# Side-chain changes in a minibinder against a Solanaceae pentatricopeptide repeat protein

The surface this binder covers is mostly helical, with leucines and aromatic side chains bordered by charged residues. It belongs to a pentatricopeptide repeat-containing protein from Solanaceae, and the 94-residue minibinder meets it with helices 1 and 4. All structures and effects on binding described here are computed predictions, not laboratory measurements.

Target sequence: MALKMESSLEPHVEGFYALLESLMKFNLTRLALEVFYLMKLRGCDPDKLTFKLLINGLESNEETNLSAFVRQEAEKYYGQSLDFLDETEEEVPRLKPMY

Starting binder: NKKEKEKIMMYRIIWRIAGDLVKAHVKEKGLLKKYKEIKKQFEKLDKLSKIIPKSVKEAKKISKKIIKILEKIVKIAPNIGVKALIFLLKLLNN

Modelled complex:
């Protein structure tokens, strides 16, 4: 029972992405997977940026099993190569390392 | 019937996320000790987010209370993920 035509005022993918970004900031990786589940329940297919955020965040937190699961899910949408995971240019050059 | 149970599950998932995200957010900022109002609102959110609603009508009612709590918290301590949760709950309630 999805909201129909005129009630789809804003892209749901962007809202879910903002939520995932905040969850990853706090290392709430298990909840991020719940958001992924919720996206599927709403019929909202994750885009490449969303999969990248999920996979990179999970791997940063050493959740290799969960990352492998999400990679398998990404392959269902974009095929085996997942080349978008390596594409980082056109990004923020402001974050030069000042560690 | 099955669609109703599925909607109830969506509400429960979002409510749990809201409880845990706000908990992490206000703890990071030390807000629970600093503001009695934030502590009060968070305790209400924590309790509400654990309720198992028996119907979609009840879930919408609880979600309206949760939205008001989230709006109060995000006004004091902004968080883009909490704002996204408010948006998603409002969409789900329509």
């Amino acid at each position: 029972m999805a909201l129909k035509m005129e009630s789809s005022l804003e892209p749901h993918v962007e809202g879910f992405y903002a939520l995932l970004e905040s969850l990853m900031k706090f290392n709430l990786t298990r909840l991020a997977l719940e958001v992924f589940y919720l996206m599927k329940l709403r019929g909202c297919d994750p885009d490449k940026l969303t999969f990248k955020l999920l996979i990179n965040g999970l791997e940063s937190n050493e959740e290799t099993n969960l990352s492998a699961f999400v990679r398998q899910e990404a392959e269902k949408y974009y095929g085996q190569s997942l080349d978008f995971l390596d594409e980082t240019e056109e990004e923020v050059p402001r974050l030069k390392p000042m560690y | 019937n099955k669609k109703e149970k599925e909607k109830i599950m969506m509400y429960r998932i979002i409510w749990r996320i809201a409880g845990d995200l706000v908990k992490a957010h206000v703890k990071e900022k030390g807000l629970l000790k600093k503001y009695k109002e934030i502590k009060k609102q968070f305790e209400k959110l924590d309790k509400l987010s654990k309720i198992i609603p028996k119907s979609v009508k009840e879930a919408k009612k609880i979600s309206k209370k949760i939205i008001k709590i989230l709006e109060k918290i995000v006004k004091i301590a902004p968080n883009i993920g909490v704002k996204a949760l408010i948006f998603l709950l409002k969409l789900l309630n329509n």

Each step makes a mutation in the binder and is judged against the best design so far.

## Step 1: E28->I

E28->I is predicted to destabilize the complex. The glutamate, on helix 1, rests against target F26. Isoleucine might seem a reasonable partner for that ring, but the variant cannot be placed reliably, so the cause is unclear.

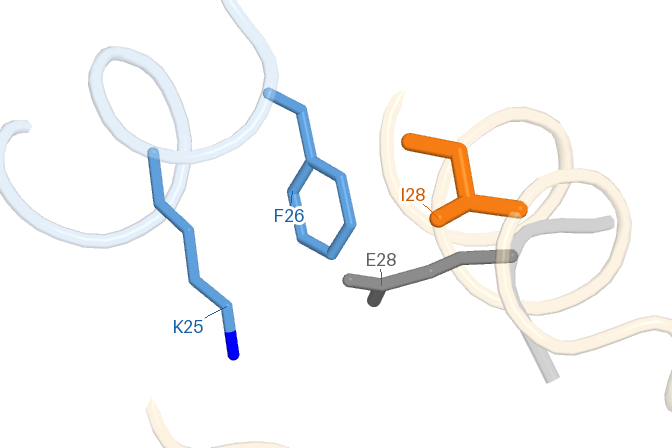
E28->I overlaid on the earlier pose near target K25 and F26, with the old side chain gray, the new one orange and target residues blue. Each close-up shows one of several predicted models, with close polar atoms joined by dashes; a bond that most other predictions lack is treated as absent in the text.

## Step 2: I17->N

Predicted binding is reduced with I17->N. The isoleucine reaches from helix 1 into a hydrophobic patch of target L19, L23, L31 and V35. No dependable pose emerges for the variant, but burying a polar amide there would probably be costly.

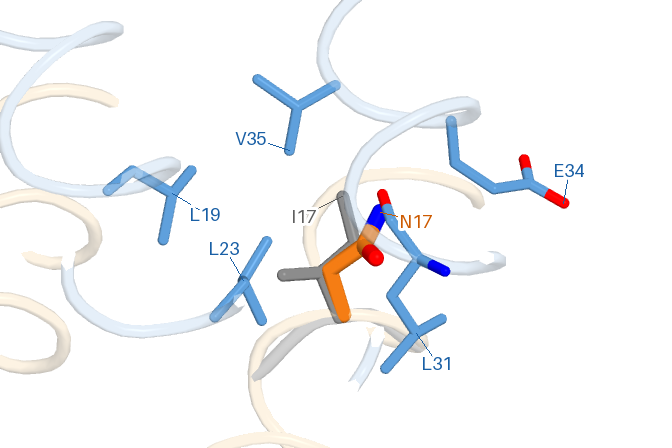
I17->N overlaid on the earlier pose among target L19, L23, L31 and V35.

## Step 3: L91->D

L91->D is expected to enhance affinity greatly. The leucine on helix 4 only grazes target H12 and R42, whereas aspartate forms a salt bridge with R42. Binder H25 also gains a hydrogen bond to target S22. Trading an underused hydrophobic group for a complementary charge likely explains the gain, and the mutation is carried forward.

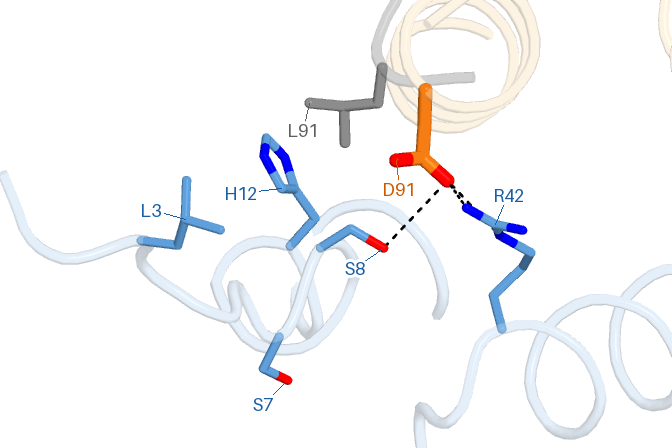
L91->D with target H12 and R42.

## Step 4: I17->K

I17->K is predicted to be strongly deleterious. In the best design so far, the isoleucine contacts target L23, L31 and V35. The lysine variant has no trustworthy pose, plausibly because these nonpolar residues cannot compensate a buried charge.

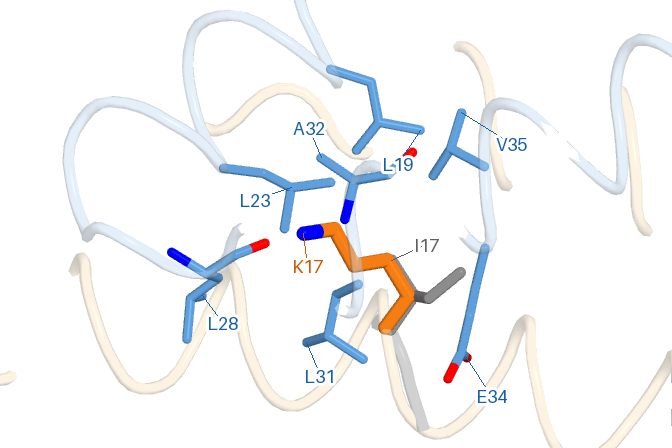
I17->K superimposed on the earlier pose among target L19, L23, L31 and V35.

## Step 5: A84->S

A84->S is expected to reduce affinity sharply. Alanine on helix 4 fits against target G15, F16 and L19, and serine keeps only G15, although binder M10 picks up target L41. The added hydroxyl seems poorly suited to this close, nonpolar contact.

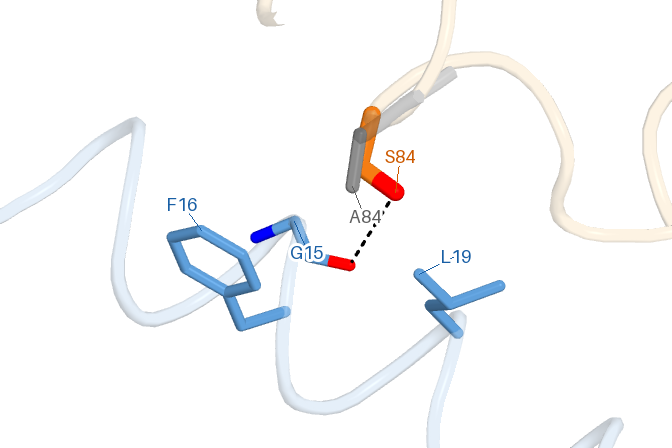
A84->S facing target G15, F16 and L19.

## Step 6: R16->L

With R16->L, predicted binding is essentially unchanged. Arginine on helix 1 lies against target L31, while leucine finds no lasting partner. The binder also loses hydrogen bonds to target S22 and a contact with F16, but its M10, I13 and I17 gain contacts with target L41, Y37 and L19, respectively. These changes may cancel out, and arginine stays.

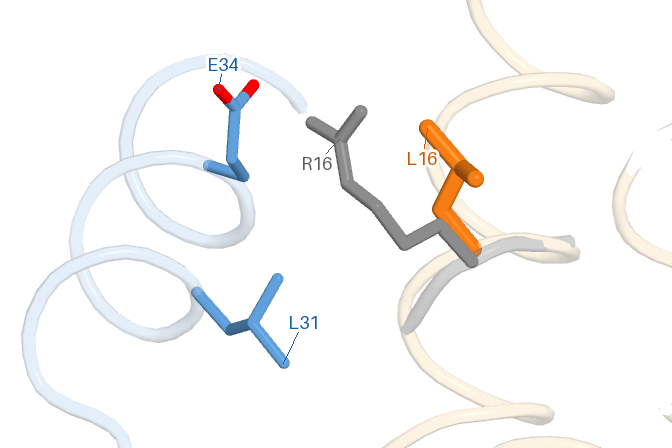
R16->L beside target L31 and E34.

## Step 7: L21->Y

L21->Y is predicted to destabilize the complex severely. The leucine on helix 1 nestles against target S22 and L23. A tyrosine ring may be too large for that space, though the variant's placement is too uncertain to confirm it.

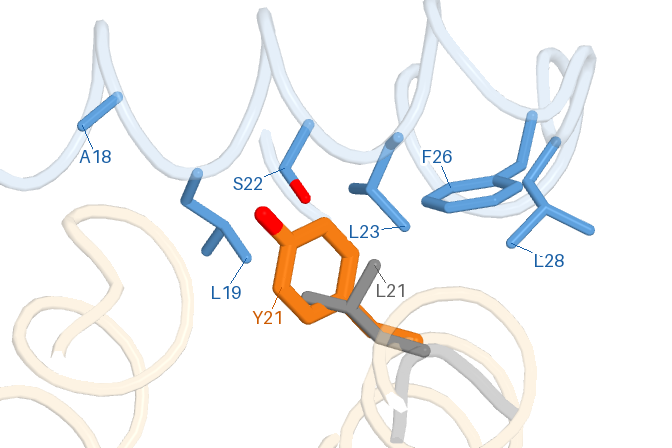
L21->Y overlaid on the earlier pose near target S22, L23 and F26.

## Step 8: E28->F

Affinity is expected to fall with E28->F. The glutamate now pairs with target K25 as well as touching F26. Phenylalanine keeps the ring contact but gives up the salt bridge, the likely source of the penalty. Binder R16 also loses contact with target L31.

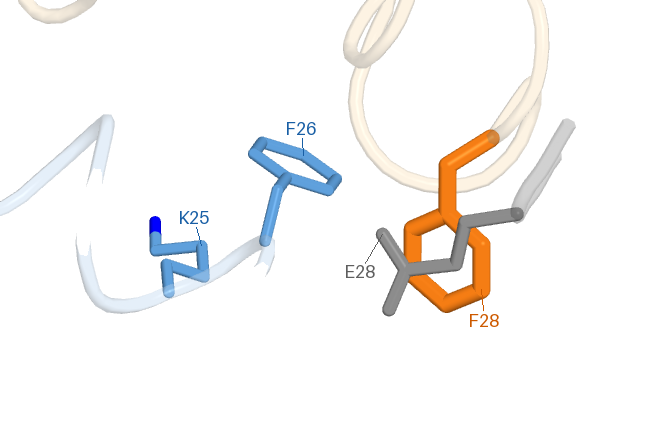
E28->F beside target K25 and F26.

## Step 9: D20->E

D20->E is predicted to be beneficial and is carried forward. Both acids contact target L31 from helix 1, so the visible differences lie elsewhere. Binder M10 gains target L41, binder I80 gains target A18, and binder I17 loses target V35. Target S22 now hydrogen-bonds to the backbone of binder G81 instead of binder H25 and I80. The longer side chain may let the helices settle better, but no single contact explains the result.

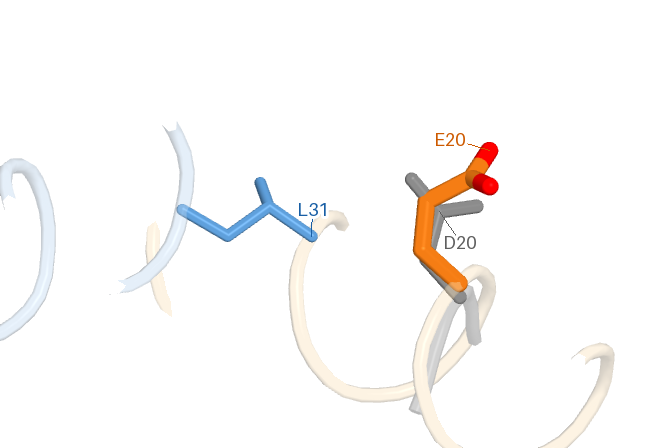
D20->E next to target L31.

## Step 10: I14->L

I14->L is predicted to be neutral and is not kept. Either side chain meets target L38 from helix 1, which suggests that the exact branching matters little here.

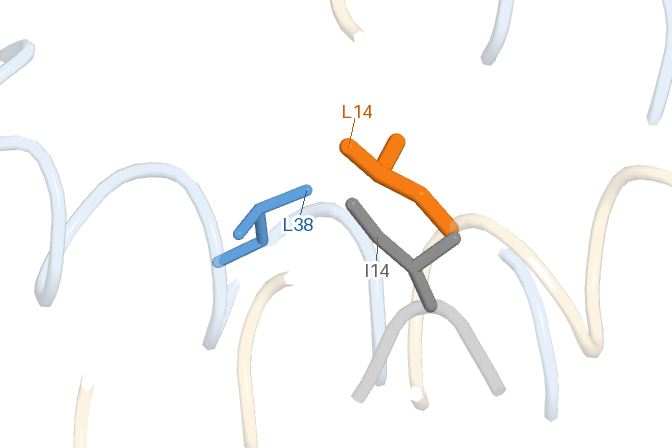
I14->L next to target L38.

## Step 11: I80->P

I80->P leaves predicted binding about the same. Isoleucine on helix 4 leans on target A18, while proline merely brushes A18 and S22. That side-chain contact apparently contributes little, and isoleucine is retained.

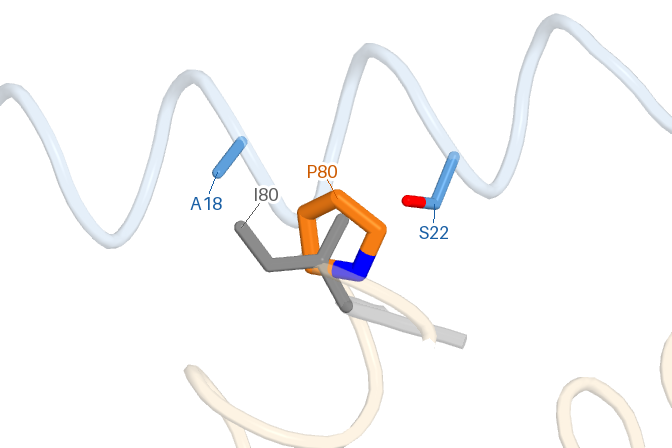
I80->P near target A18 and S22.

## Step 12: M9->Y

M9->Y is expected to reduce affinity. Methionine on helix 1 lies along target Y37, whereas tyrosine only skims target E34. Some contacts form elsewhere, but the salt bridge from binder R16 to target E34 disappears, as do the contacts of binder M10 and L21 with target R42 and F26. The rigid ring may disturb how helix 1 sits.

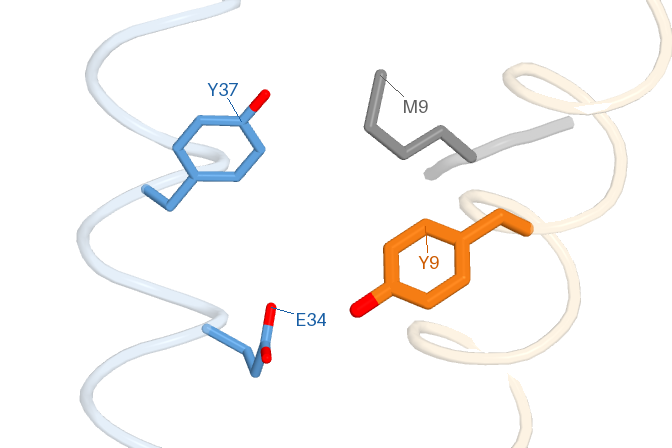
M9->Y near target E34 and Y37.

## Step 13: L21->K

Predicted binding is greatly reduced by L21->K. Leucine at this stage touches target S22, L23 and F26. The variant yields no reliable arrangement, and a charge is presumably unwelcome in this largely nonpolar site.

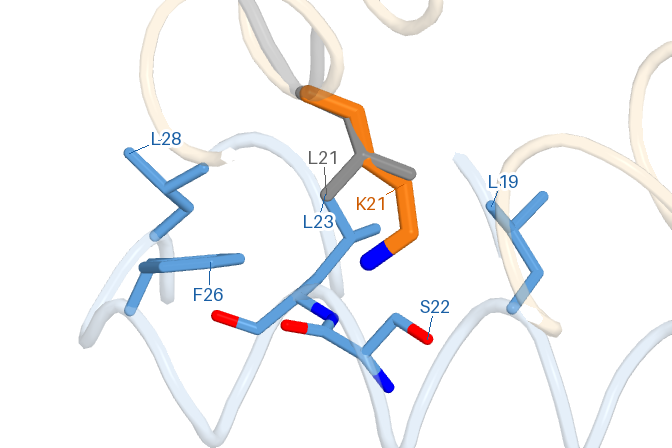
L21->K superimposed on the earlier pose near target S22, L23 and F26.

## Step 14: E28->A

E28->A is predicted to be deleterious. Alanine still reaches target F26, but the salt bridge to target K25 is gone and other contacts rearrange. Since isoleucine, phenylalanine and alanine all fare worse than glutamate, charge probably matters more than size here.

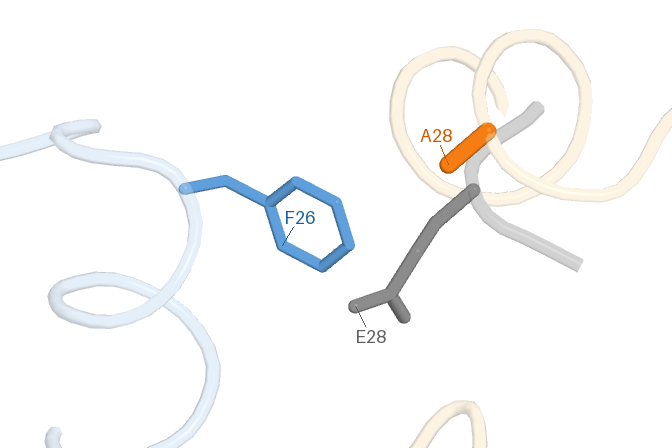
E28->A beside target F26, with the old binder overlaid on the new pose.

## Step 15: G81->I

G81->I is predicted to destabilize the complex. Glycine on helix 4 makes a backbone hydrogen bond to target S22, which isoleucine replaces with packing against target A18 and S22. Binder H25 regains its bond to target S22, while binder I17 trades target L23 and L31 for V35. The added bulk may push the binder off its seat.

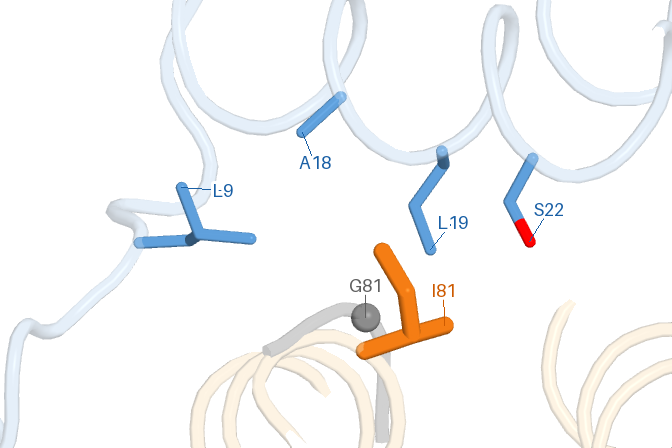
G81->I near target A18 and S22, with the old binder overlaid on the new pose.

## Step 16: L21->Y

L21->Y, now in the design carrying E20, is again expected to reduce affinity steeply. Leucine contacts target S22, L23 and F26, whereas tyrosine contacts L19 and S22, and the binder shifts. Its M10, I17 and H25 lose target R42, L23 and F26, respectively, while its I80 moves against target E14 and G15. The ring appears not to fit without displacing the interface.

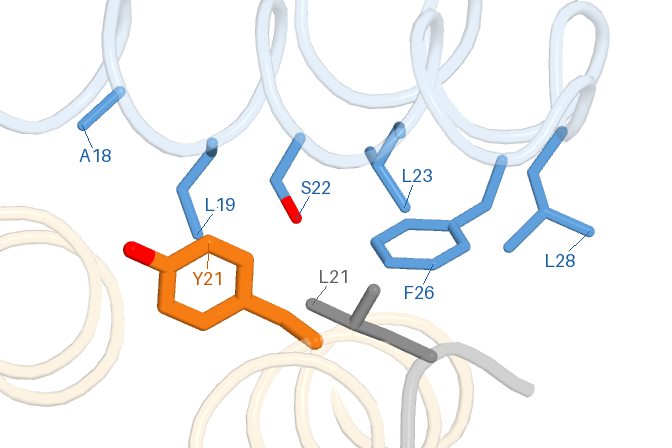
L21->Y among target L19, S22, L23 and F26.

## Step 17: I17->F

Predicted binding is much reduced with I17->F. Isoleucine touches target L19, L23 and L31. Phenylalanine loses L23 and spreads to target E34, V35 and L38, while binder I13 loses target E34. Taken with the asparagine and lysine variants, this suggests the site needs a compact shape as well as hydrophobicity.

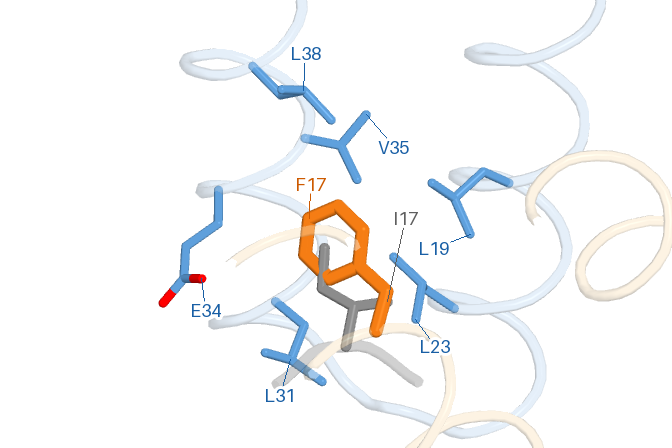
I17->F among target L19, L23, L31, E34, V35 and L38.

## Step 18: M9->I

M9->I is predicted to be neutral, so methionine stays. Its contact with target Y37 gives way to glancing ones with Y37 and L41, and binder H25 loses target F26. Close packing here seems dispensable, so tyrosine's penalty more likely comes from its bulk.

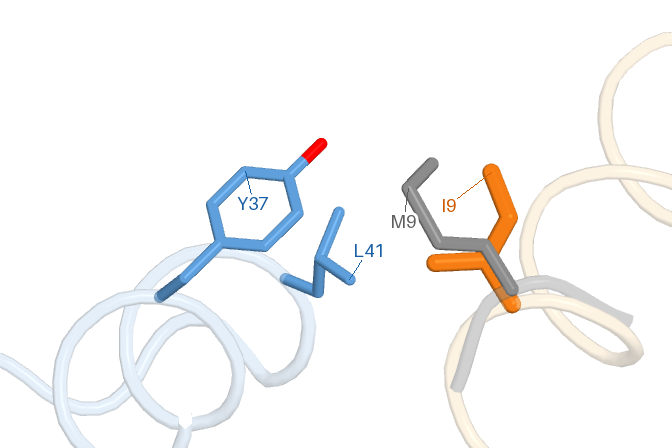
M9->I near target Y37 and L41.

## Step 19: A24->Y

A24->Y is predicted to destabilize the complex strongly. Alanine on helix 1 sits against target F26, and tyrosine reaches both F26 and target L28. However, binder L21 and I80 lose target F26 and A18, and binder G81 loses its hydrogen bond to target S22. The large ring probably acts as a wedge.

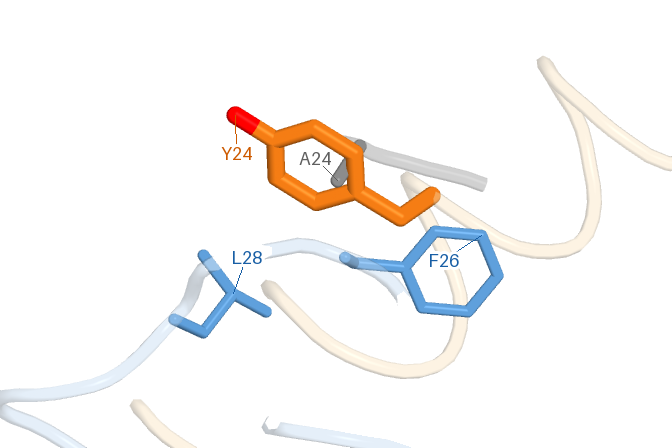
A24->Y beside target F26 and L28.

## The resulting design: D20->E/L91->D

The best design overall carries D20->E/L91->D. Its interface is modelled with confidence, and predicted binding is greatly improved over the start.

Final binder: NKKEKEKIMMYRIIWRIAGELVKAHVKEKGLLKKYKEIKKQFEKLDKLSKIIPKSVKEAKKISKKIIKILEKIVKIAPNIGVKALIFLLKDLNN

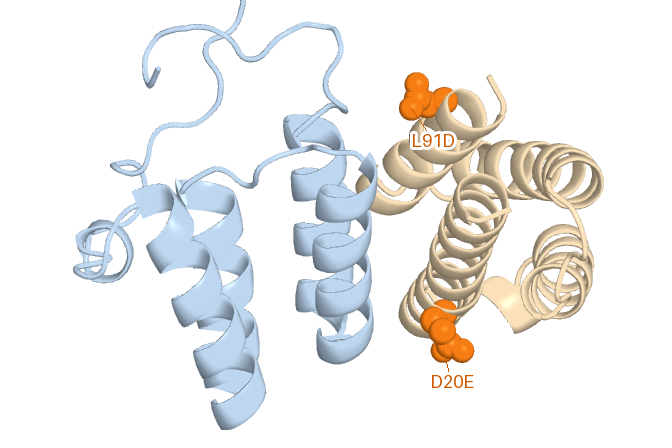
The final complex, with the target pale blue, the binder pale orange and the side chains of binder E20 and D91 as orange spheres.

## What this target wants from a binder

The predictions favor medium-sized aliphatic side chains at the center, with binder I17 and L21 covering target L19, L23, F26 and L31. Where the helices approach closely, they favor small residues: binder A24 against target F26, binder G81 at target S22, and binder A84 over target G15.

Around that core, acidic side chains are preferred at binder 91 and 28, opposite target R42 and K25, and glutamate is preferred to aspartate at binder 20. Binder positions 14, 16 and 80 tolerate the replacements tried, and position 9 accepts isoleucine but not tyrosine.

The predictions argue against polar, charged or aromatic replacements at binder 17 and 21, bulk at 24 and 81, a hydroxyl at 84, and loss of the charge at 28.